# Nanobody substitutions at a protein adenylyltransferase interface

Target, a protein adenylyltransferase (possibly a single domain): MKKQQIKTGWPKGNIVITKEEILKTLAKDKPELQKQFKVSKIALFGSYARGDQQAGSDVDILVEVDPSIGLDFVTLAERIERLLGVSVDLVSSRAVKPRAMKFIQPELIYV

Starting nanobody, numbered sequentially along the chain: QVQLVESGGGLVQPGRSLRLSCAASGYDLSDSRTAWYRQAPGKQRELVASISGTGVQFYADSVKGRFTISRDNGKNTVYLQMNSLKPEDTAVYYCNVSGDNYWGQGTQVTVSS

Predicted complex (target, then binder):
């Protein structure tokens, strides 16, 4: 008999977190993120900000960070994923093309 | 290997209380979001309560004021205190961490006369 699966029959991508949970959790941790990672701004955008997220949607988060963050950007993303318990797409504001920023800007919710 | 073990379910009369436990091994709950979901026969799984990595608690409207989620970091365990239970609370209750990655096997809660 083969190894037992830990999960059986679960549909992937259940909606597991709300916009309110995301915003309150990020706001509470923001001082530590600022201290440890020199994050100056944190915002929610994308489907969770609009309220049209589907099961399996990543949580889209925009940050302003010092360019020297380097590999700590990965550590920052992992920290946020653990805090929220869902997959996160972490984006530096500098990495957003001006064309894409035009569509993101109206939906940003800063914490 | 990550394991989540739920316990504390059972058959109770309306108005009574139960306390569910979710004990984790291979995963540190202390800075991570843990959530309780429930699924009744023929219904979609729904979020009941969650506690974030920073301790922020959230509840479904149907359970606010009756249920309380808490975390004991020393025991690596999350609890769901369920007071004033109603027949509508009848379901299998699951704990979850890390998005869709880790789920327990569930514990049955039945509220019936």
């Amino acid at each position: 008999m083969k190894k037992q699966q830990i999960k059986t029959g679960w549909p992937k991508g259940n909606i597991v977190i709300t916009k309110e949970e995301i915003l309150k959790t990020l706001a509470k941790d923001k001082p530590e993120l600022q201290k440890q990672f020199k994050v100056s701004k944190i915002a929610l955008f994308g489907s969770y900000a609009r309220g049209d997220q589907q099961a399996g949607s990543d949580v889209d988060i925009l940050v302003e960070v010092d360019p020297s963050i380097g590999l700590d950007f990965v550590t920052l993303a992992e920290r946020i994923e653990r805090l929220l318990g869902v997959s996160v797409d972490l984006v530096s504001s500098r990495a957003v093309k001006p064309r894409a920023m035009k569509f993101i800007q109206p939906e940003l919710i800063y914490v | 290997q990550v394991q989540l073990v739920e316990s504390g379910g059972g058959l109770v009369q309306p108005g009574r209380s139960l306390r569910l436990s979710c004990a984790a091994s291979g995963y540190d709950l202390s800075d991570s979001r843990t959530a309780w979901y429930r699924q009744a026969p023929g219904k979609q799984r729904e979020l009941v309560a969650s506690i974030s990595g920073t301790g922020v608690q959230f509840y479904a409207d149907s359970v606010k004021g009756r249920f309380t989620i808490s975390r004991d970091n020393g025991k690596n365990t999350v609890y769901l205190q369920m007071n004033s239970l109603k027949p509508e609370d009848t379901a299998v209750y699951y704990c979850n961490v890390s998005g869709d990655n880790y789920w327990g096997q569930g514990t049955q809660v039945t509220v019936s006369s």

All structures were predicted, and the binding outcomes were computed from them rather than measured.

## 1. Ser52→Met and Phe58→Tyr

Both substitutions lay in the binder's CDR2, where Ser52 hydrogen-bonded to target Thr25 and Phe58 packed against target Glu20, Glu21 and Lys24. Predicted binding was reduced, and the starting design was retained. The variant had no reliable pose, so the loss could not be assigned to either change.

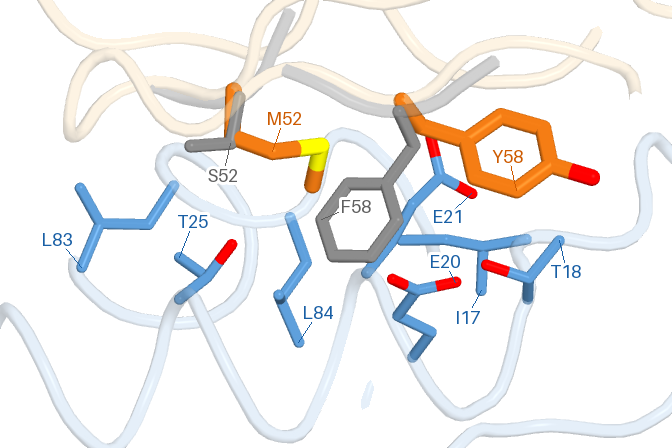
Ser52→Met and Phe58→Tyr near target Glu20, Glu21 and Thr25, with old side chains gray, new ones orange and target residues blue. Only one of the repeated predictions is pictured each time, with dashes for its possible hydrogen bonds; some don't hold up in repeat predictions, and the text doesn't count them.

## 2. Thr54→Gln

Thr54 in CDR2 rested against target Lys28 and Asp29, with a backbone hydrogen bond to Lys28. Glutamine was predicted to be harmless but was not kept. It touched target Asp29 and Leu83 while losing Lys28, and binder Ser32 lost its hydrogen bond to target Arg82. The longer side chain apparently traded contacts without net benefit.

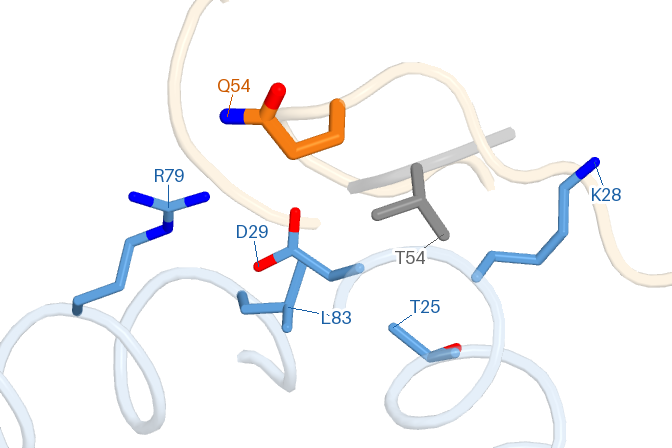
Thr54→Gln beside target Lys28, Asp29 and Leu83.

## 3. Ser98→Tyr

Ser98 in CDR3 only grazed target Gly85. With tyrosine, predicted binding was essentially unchanged, and the starting design stood. The new ring packed against target Trp10 and Pro11, and binder Asn101 also reached Pro11. However, framework residues Arg45, Tyr94 and Trp103 all lost contact with target Trp10, which probably offset the new packing.

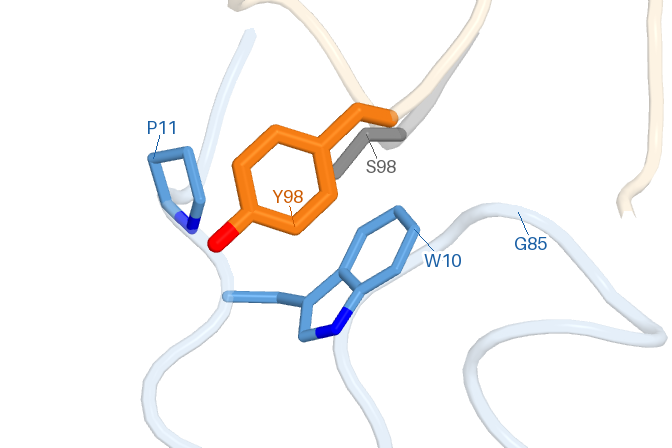
Ser98→Tyr with target Trp10, Pro11 and Gly85.

## 4. Phe58→Tyr

This substitution, now made alone, added a hydroxyl to the ring lying against target Glu20, Glu21 and Lys24. The result was a large predicted loss, and the variant was discarded. No dependable pose emerged, though the hydroxyl may have been difficult to accommodate against this helix.

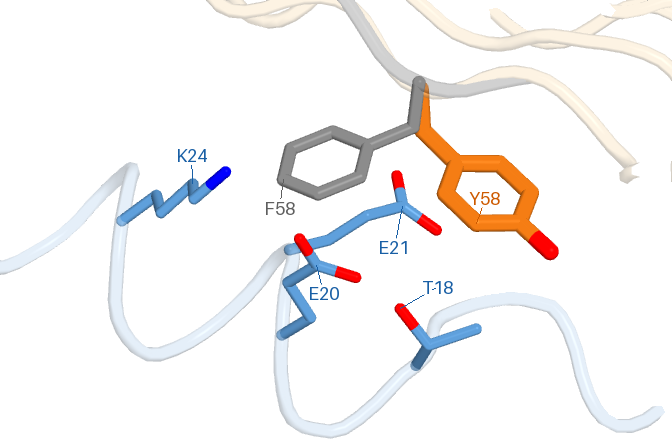
Phe58→Tyr laid onto the starting pose, near target Glu20, Glu21 and Lys24.

## 5. Asp100→Tyr

Asp100 in CDR3 packed against target Lys12 and Gly13 and hydrogen-bonded to the backbone of Gly13 and Asn14. The tyrosine variant ranked lower and was dropped. Its placement was uncertain, but losing the aspartate's bonds to this target loop plausibly mattered in the starting design.

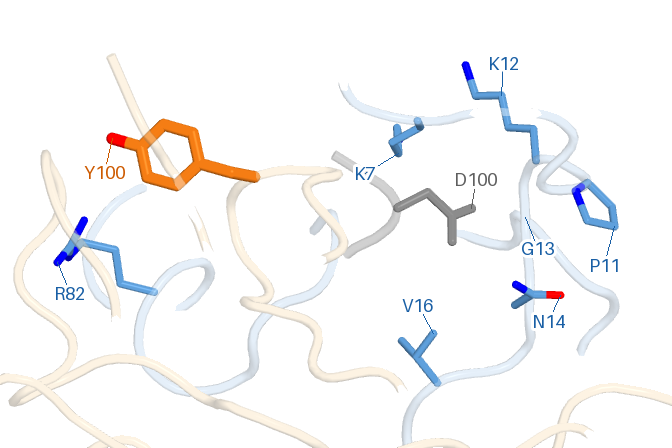
Asp100→Tyr laid onto the starting pose, near target Lys12, Gly13 and Asn14.

## 6. Arg33→Phe

Arg33 in CDR1 formed a salt bridge with target Glu21, hydrogen-bonded to the backbones of Val16 and Arg82, and packed against Ile17, Leu84 and Gly85. Phenylalanine left predicted binding about the same and was not adopted.

In a shifted pose, Phe33 retained only the contacts with target Arg82, Leu84 and Gly85, and binder Gly99 lost its backbone bond to Gly85. Binder Tyr27 gained a hydrogen bond to target Arg82, and binder Val56 reached target Thr25, so the shift may have compensated for the losses.

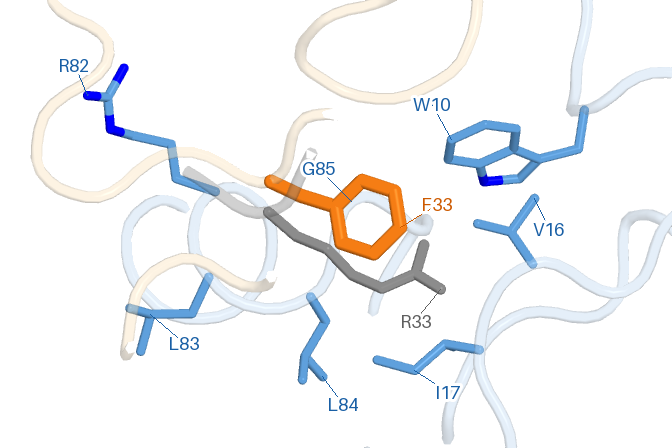
Arg33→Phe among target Val16, Ile17, Arg82, Leu84 and Gly85.

## 7. Asp28→Tyr and Phe58→Lys

Asp28 in CDR1 made a backbone hydrogen bond with target Arg82, while Phe58 lay against target Glu20, Glu21 and Lys24. Together the substitutions were predicted to be very harmful, and neither was kept. No convincing pose was found. Any attraction between lysine and the target glutamates was apparently insufficient, although the two changes could not be separated.

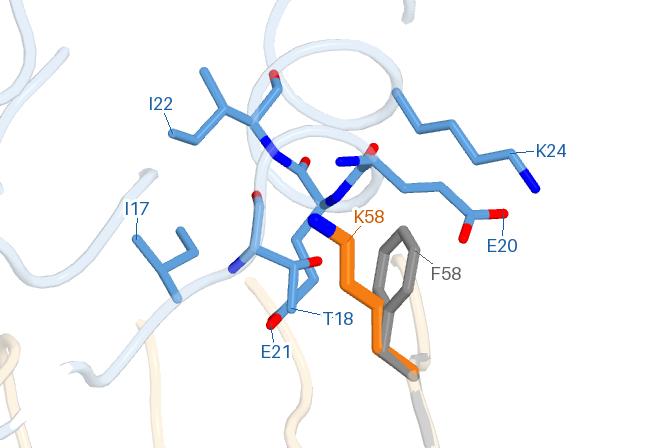
Phe58→Lys laid onto the starting pose, near target Glu20, Glu21 and Lys24.

## 8. Phe58→Ala

Alanine removed the ring that covered target Glu20, Glu21 and Lys24. Predicted binding was sharply reduced, leaving the starting design in place. The pose was again unreliable. Together with the tyrosine result, this suggested that the site needed both the bulk and the nonpolar character of phenylalanine.

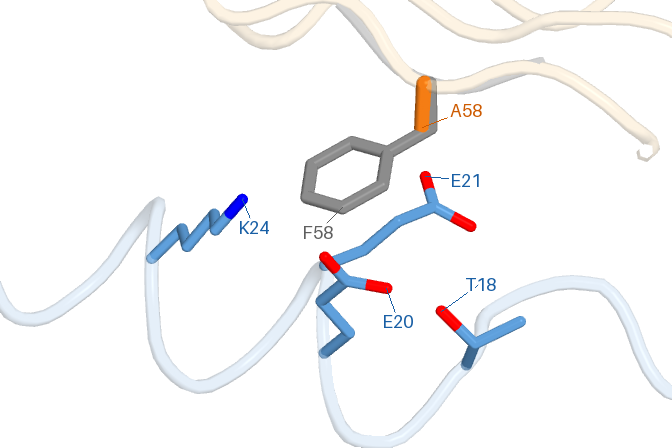
Phe58→Ala laid onto the starting pose, near target Glu20, Glu21 and Lys24.

## 9. Ser52→Asn and Asp100→Tyr

These substitutions replaced the serine bonded to target Thr25 and the aspartate bonded to the target's Gly13–Asn14 backbone. The pair gave a predicted gain and became the best design so far.

Asn52 packed against target Leu83, and Tyr100 against target Val16 and Gly56. Binder Ser32 lost its bond to target Arg82, and binder Tyr94 left target Trp10. Because Asp100→Tyr alone had ranked lower, the gain seemed to depend on Asn52, but whether asparagine sufficed or needed the tyrosine was untested.

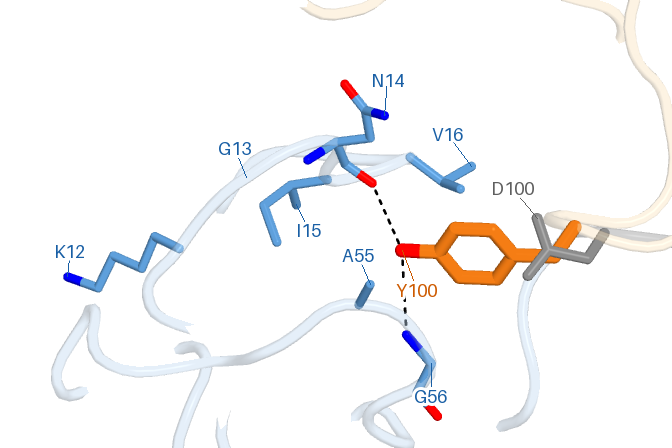
Asp100→Tyr with target Lys12, Gly13, Asn14, Val16 and Gly56.

## 10. Thr54→Val

In the best design so far, Thr54 touched only target Leu83. Valine, similar in shape but lacking the hydroxyl, was predicted to be helpful and was carried forward.

The pose shifted, and Val54 packed against target Thr25, Lys28, Asp29 and Leu83, with a backbone hydrogen bond to Lys28. Framework Leu47 also reached target Val16. A compact, nonpolar group probably suited the leucine and the hydrocarbon portions of its neighbors better than a polar one.

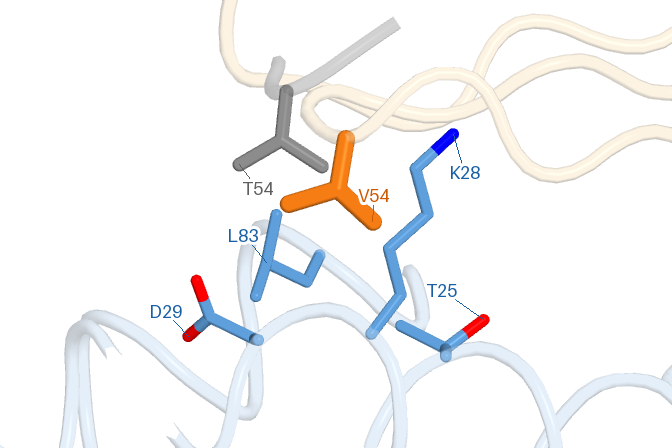
Thr54→Val among target Thr25, Lys28, Asp29 and Leu83.

## 11. Tyr100→Phe

After that shift, Tyr100 in CDR3 had no consistent target contact. Removing its hydroxyl was predicted to be harmless, and tyrosine was retained. Phe100 likewise found no stable partner, while binder Val54 lost its contact with target Thr25. The hydroxyl appeared to contribute little.

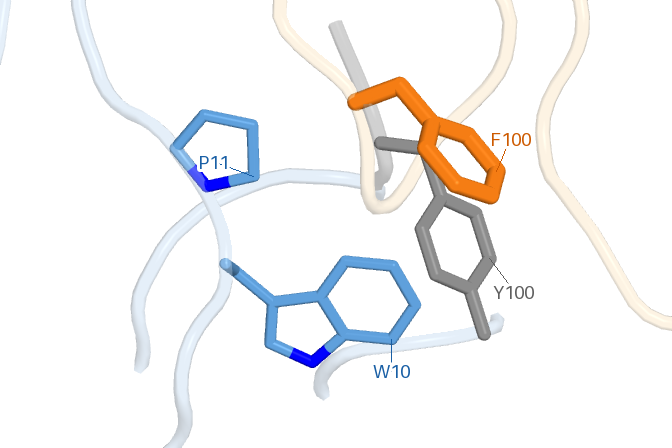
Tyr100→Phe with target Trp10 and Pro11.

## 12. Arg33→Phe

This substitution was repeated in the design carrying Asn52, Val54 and Tyr100, where Arg33 still linked target Glu21, Val16 and Arg82 and packed against Ile17, Leu84 and Gly85. This time the variant ranked far lower and was rejected. It had no trustworthy pose. The rearrangement that accommodated phenylalanine in the starting design may no longer have been available.

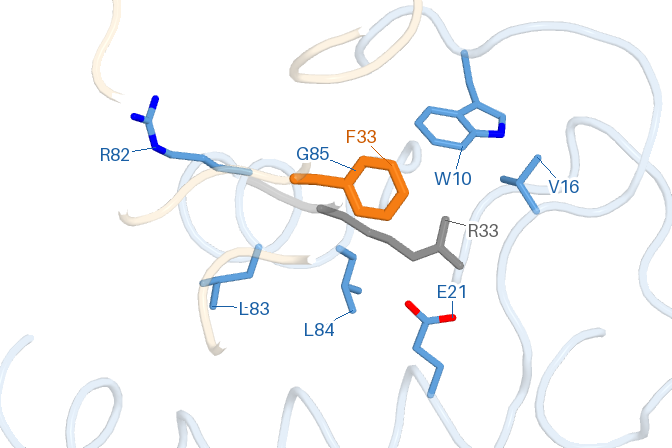
Arg33→Phe near target Val16, Glu21, Arg82 and Leu84.

## 13. Arg33→Tyr

Tyrosine placed a ring with a hydrogen-bonding group where arginine had engaged target Glu21 and the Val16 backbone. A large predicted loss followed, so Arg33 stayed. The variant could not be placed with confidence. In this background, neither aromatic residue seemed able to replace arginine's charge and flexible reach.

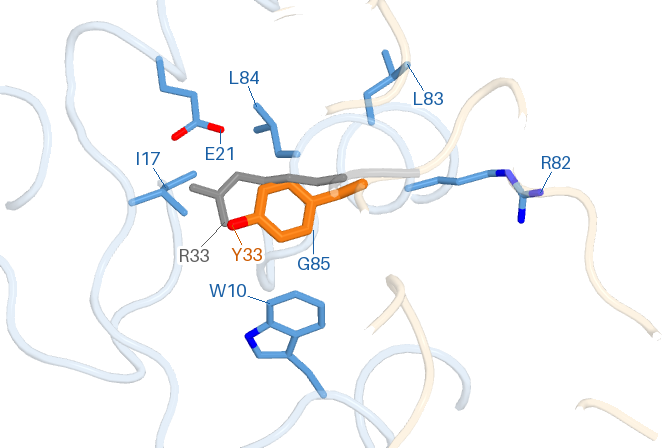
Arg33→Tyr near target Ile17, Glu21, Arg82 and Leu84.

## 14. Ser98→Gly

Ser98 in CDR3 now packed against target Ile15 and Gly85. Removing its side chain improved predicted binding, and this variant became the best design so far. Gly98 made no persistent target contact, so the contacts did not explain the gain. Glycine may have allowed a more favorable loop conformation.

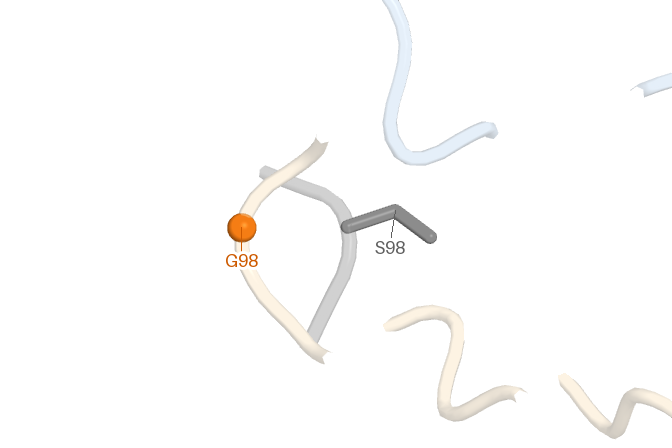
Ser98→Gly with the old binder laid onto the new pose and no target residue close enough to be drawn.

## 15. Asn52→His

Asn52 in CDR2 by now hydrogen-bonded to target Thr25. Histidine was predicted to be strongly harmful and was not kept.

His52 hydrogen-bonded to target Glu21 and the Leu83 backbone and packed against Glu21 and Thr25, while binder Phe58 gained contacts with target Glu20 and Glu21. However, the pose shifted: binder Leu47 left target Val16, and binder Val54 lost its Thr25 contact and its bond to Lys28. The larger ring probably gained its contacts at the expense of more valuable ones.

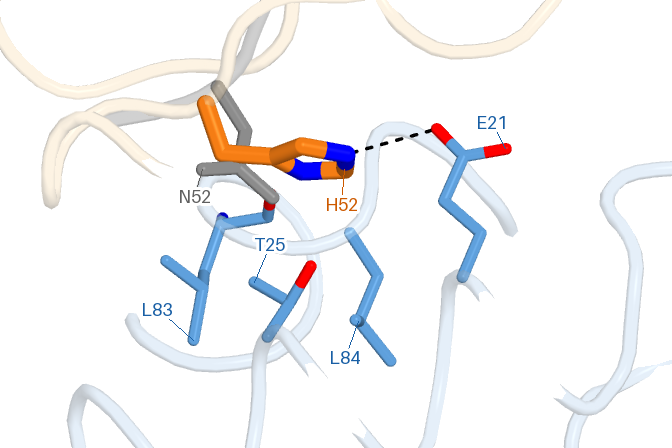
Asn52→His beside target Glu21, Thr25 and Leu83.

## 16. Asn52→Leu

Leucine replaced the amide bonded to target Thr25 with a nonpolar group of similar size. Predicted binding was greatly reduced, and Asn52 remained. No credible pose was obtained. With the histidine result, this suggested that the position needed a side chain both small and polar.

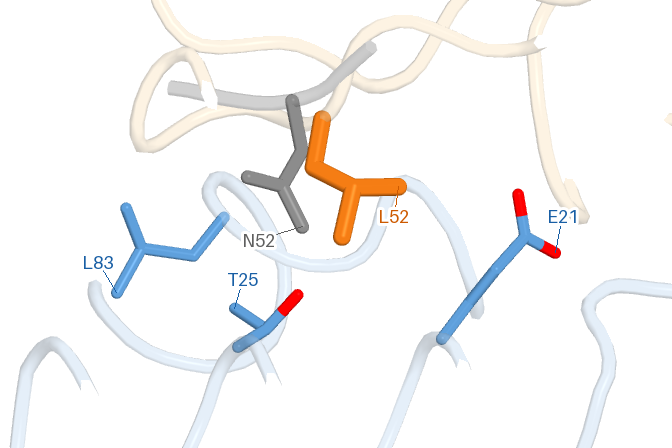
Asn52→Leu beside target Glu21, Thr25 and Leu83.

## What the predictions favored

The best design overall carried Ser52→Asn, Thr54→Val, Ser98→Gly and Asp100→Tyr, with a confidently modelled interface and a large predicted gain over the start.

Final sequence: QVQLVESGGGLVQPGRSLRLSCAASGYDLSDSRTAWYRQAPGKQRELVASINGVGVQFYADSVKGRFTISRDNGKNTVYLQMNSLKPEDTAVYYCNVGGYNYWGQGTQVTVSS

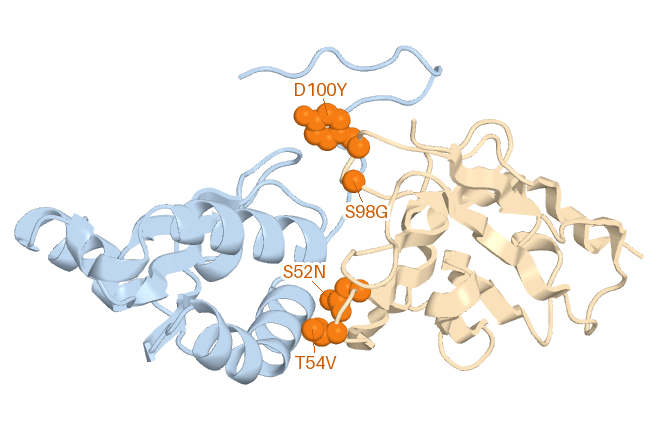
The final complex, with the target pale blue, the binder pale orange and side chains that differ from the start as orange spheres.

At the center, the predictions favored arginine at binder position 33, pairing with target Glu21 and contacting Val16, Ile17, Arg82, Leu84 and Gly85. Binder Ser50 also bonded to Glu21, and binder Asp31 formed a salt bridge with Arg82, although neither was varied.

Along the target helix, CDR2 fared best with a small polar residue at 52 bonding to Thr25, and a compact nonpolar valine at 54 against Thr25, Lys28 and Asp29. Phenylalanine was preferred at 58, based on variants of the starting design; in the final model it rested against target Thr18.

On the target's loop, binder Arg45 and Trp103 covered Trp10, while Tyr37 and Leu47 engaged Val16. CDR3 did best with glycine at 98. Tyr100 finally touched target Lys12 and Ile15, but its contacts varied, and it was favored only alongside Asn52.

The predictions argued against histidine or leucine at 52, tyrosine or alanine at 58, and aromatic residues at 33 in the improved design. They also cautioned against bulky additions that displaced existing contacts, and against assuming that a substitution would behave alike in different backgrounds.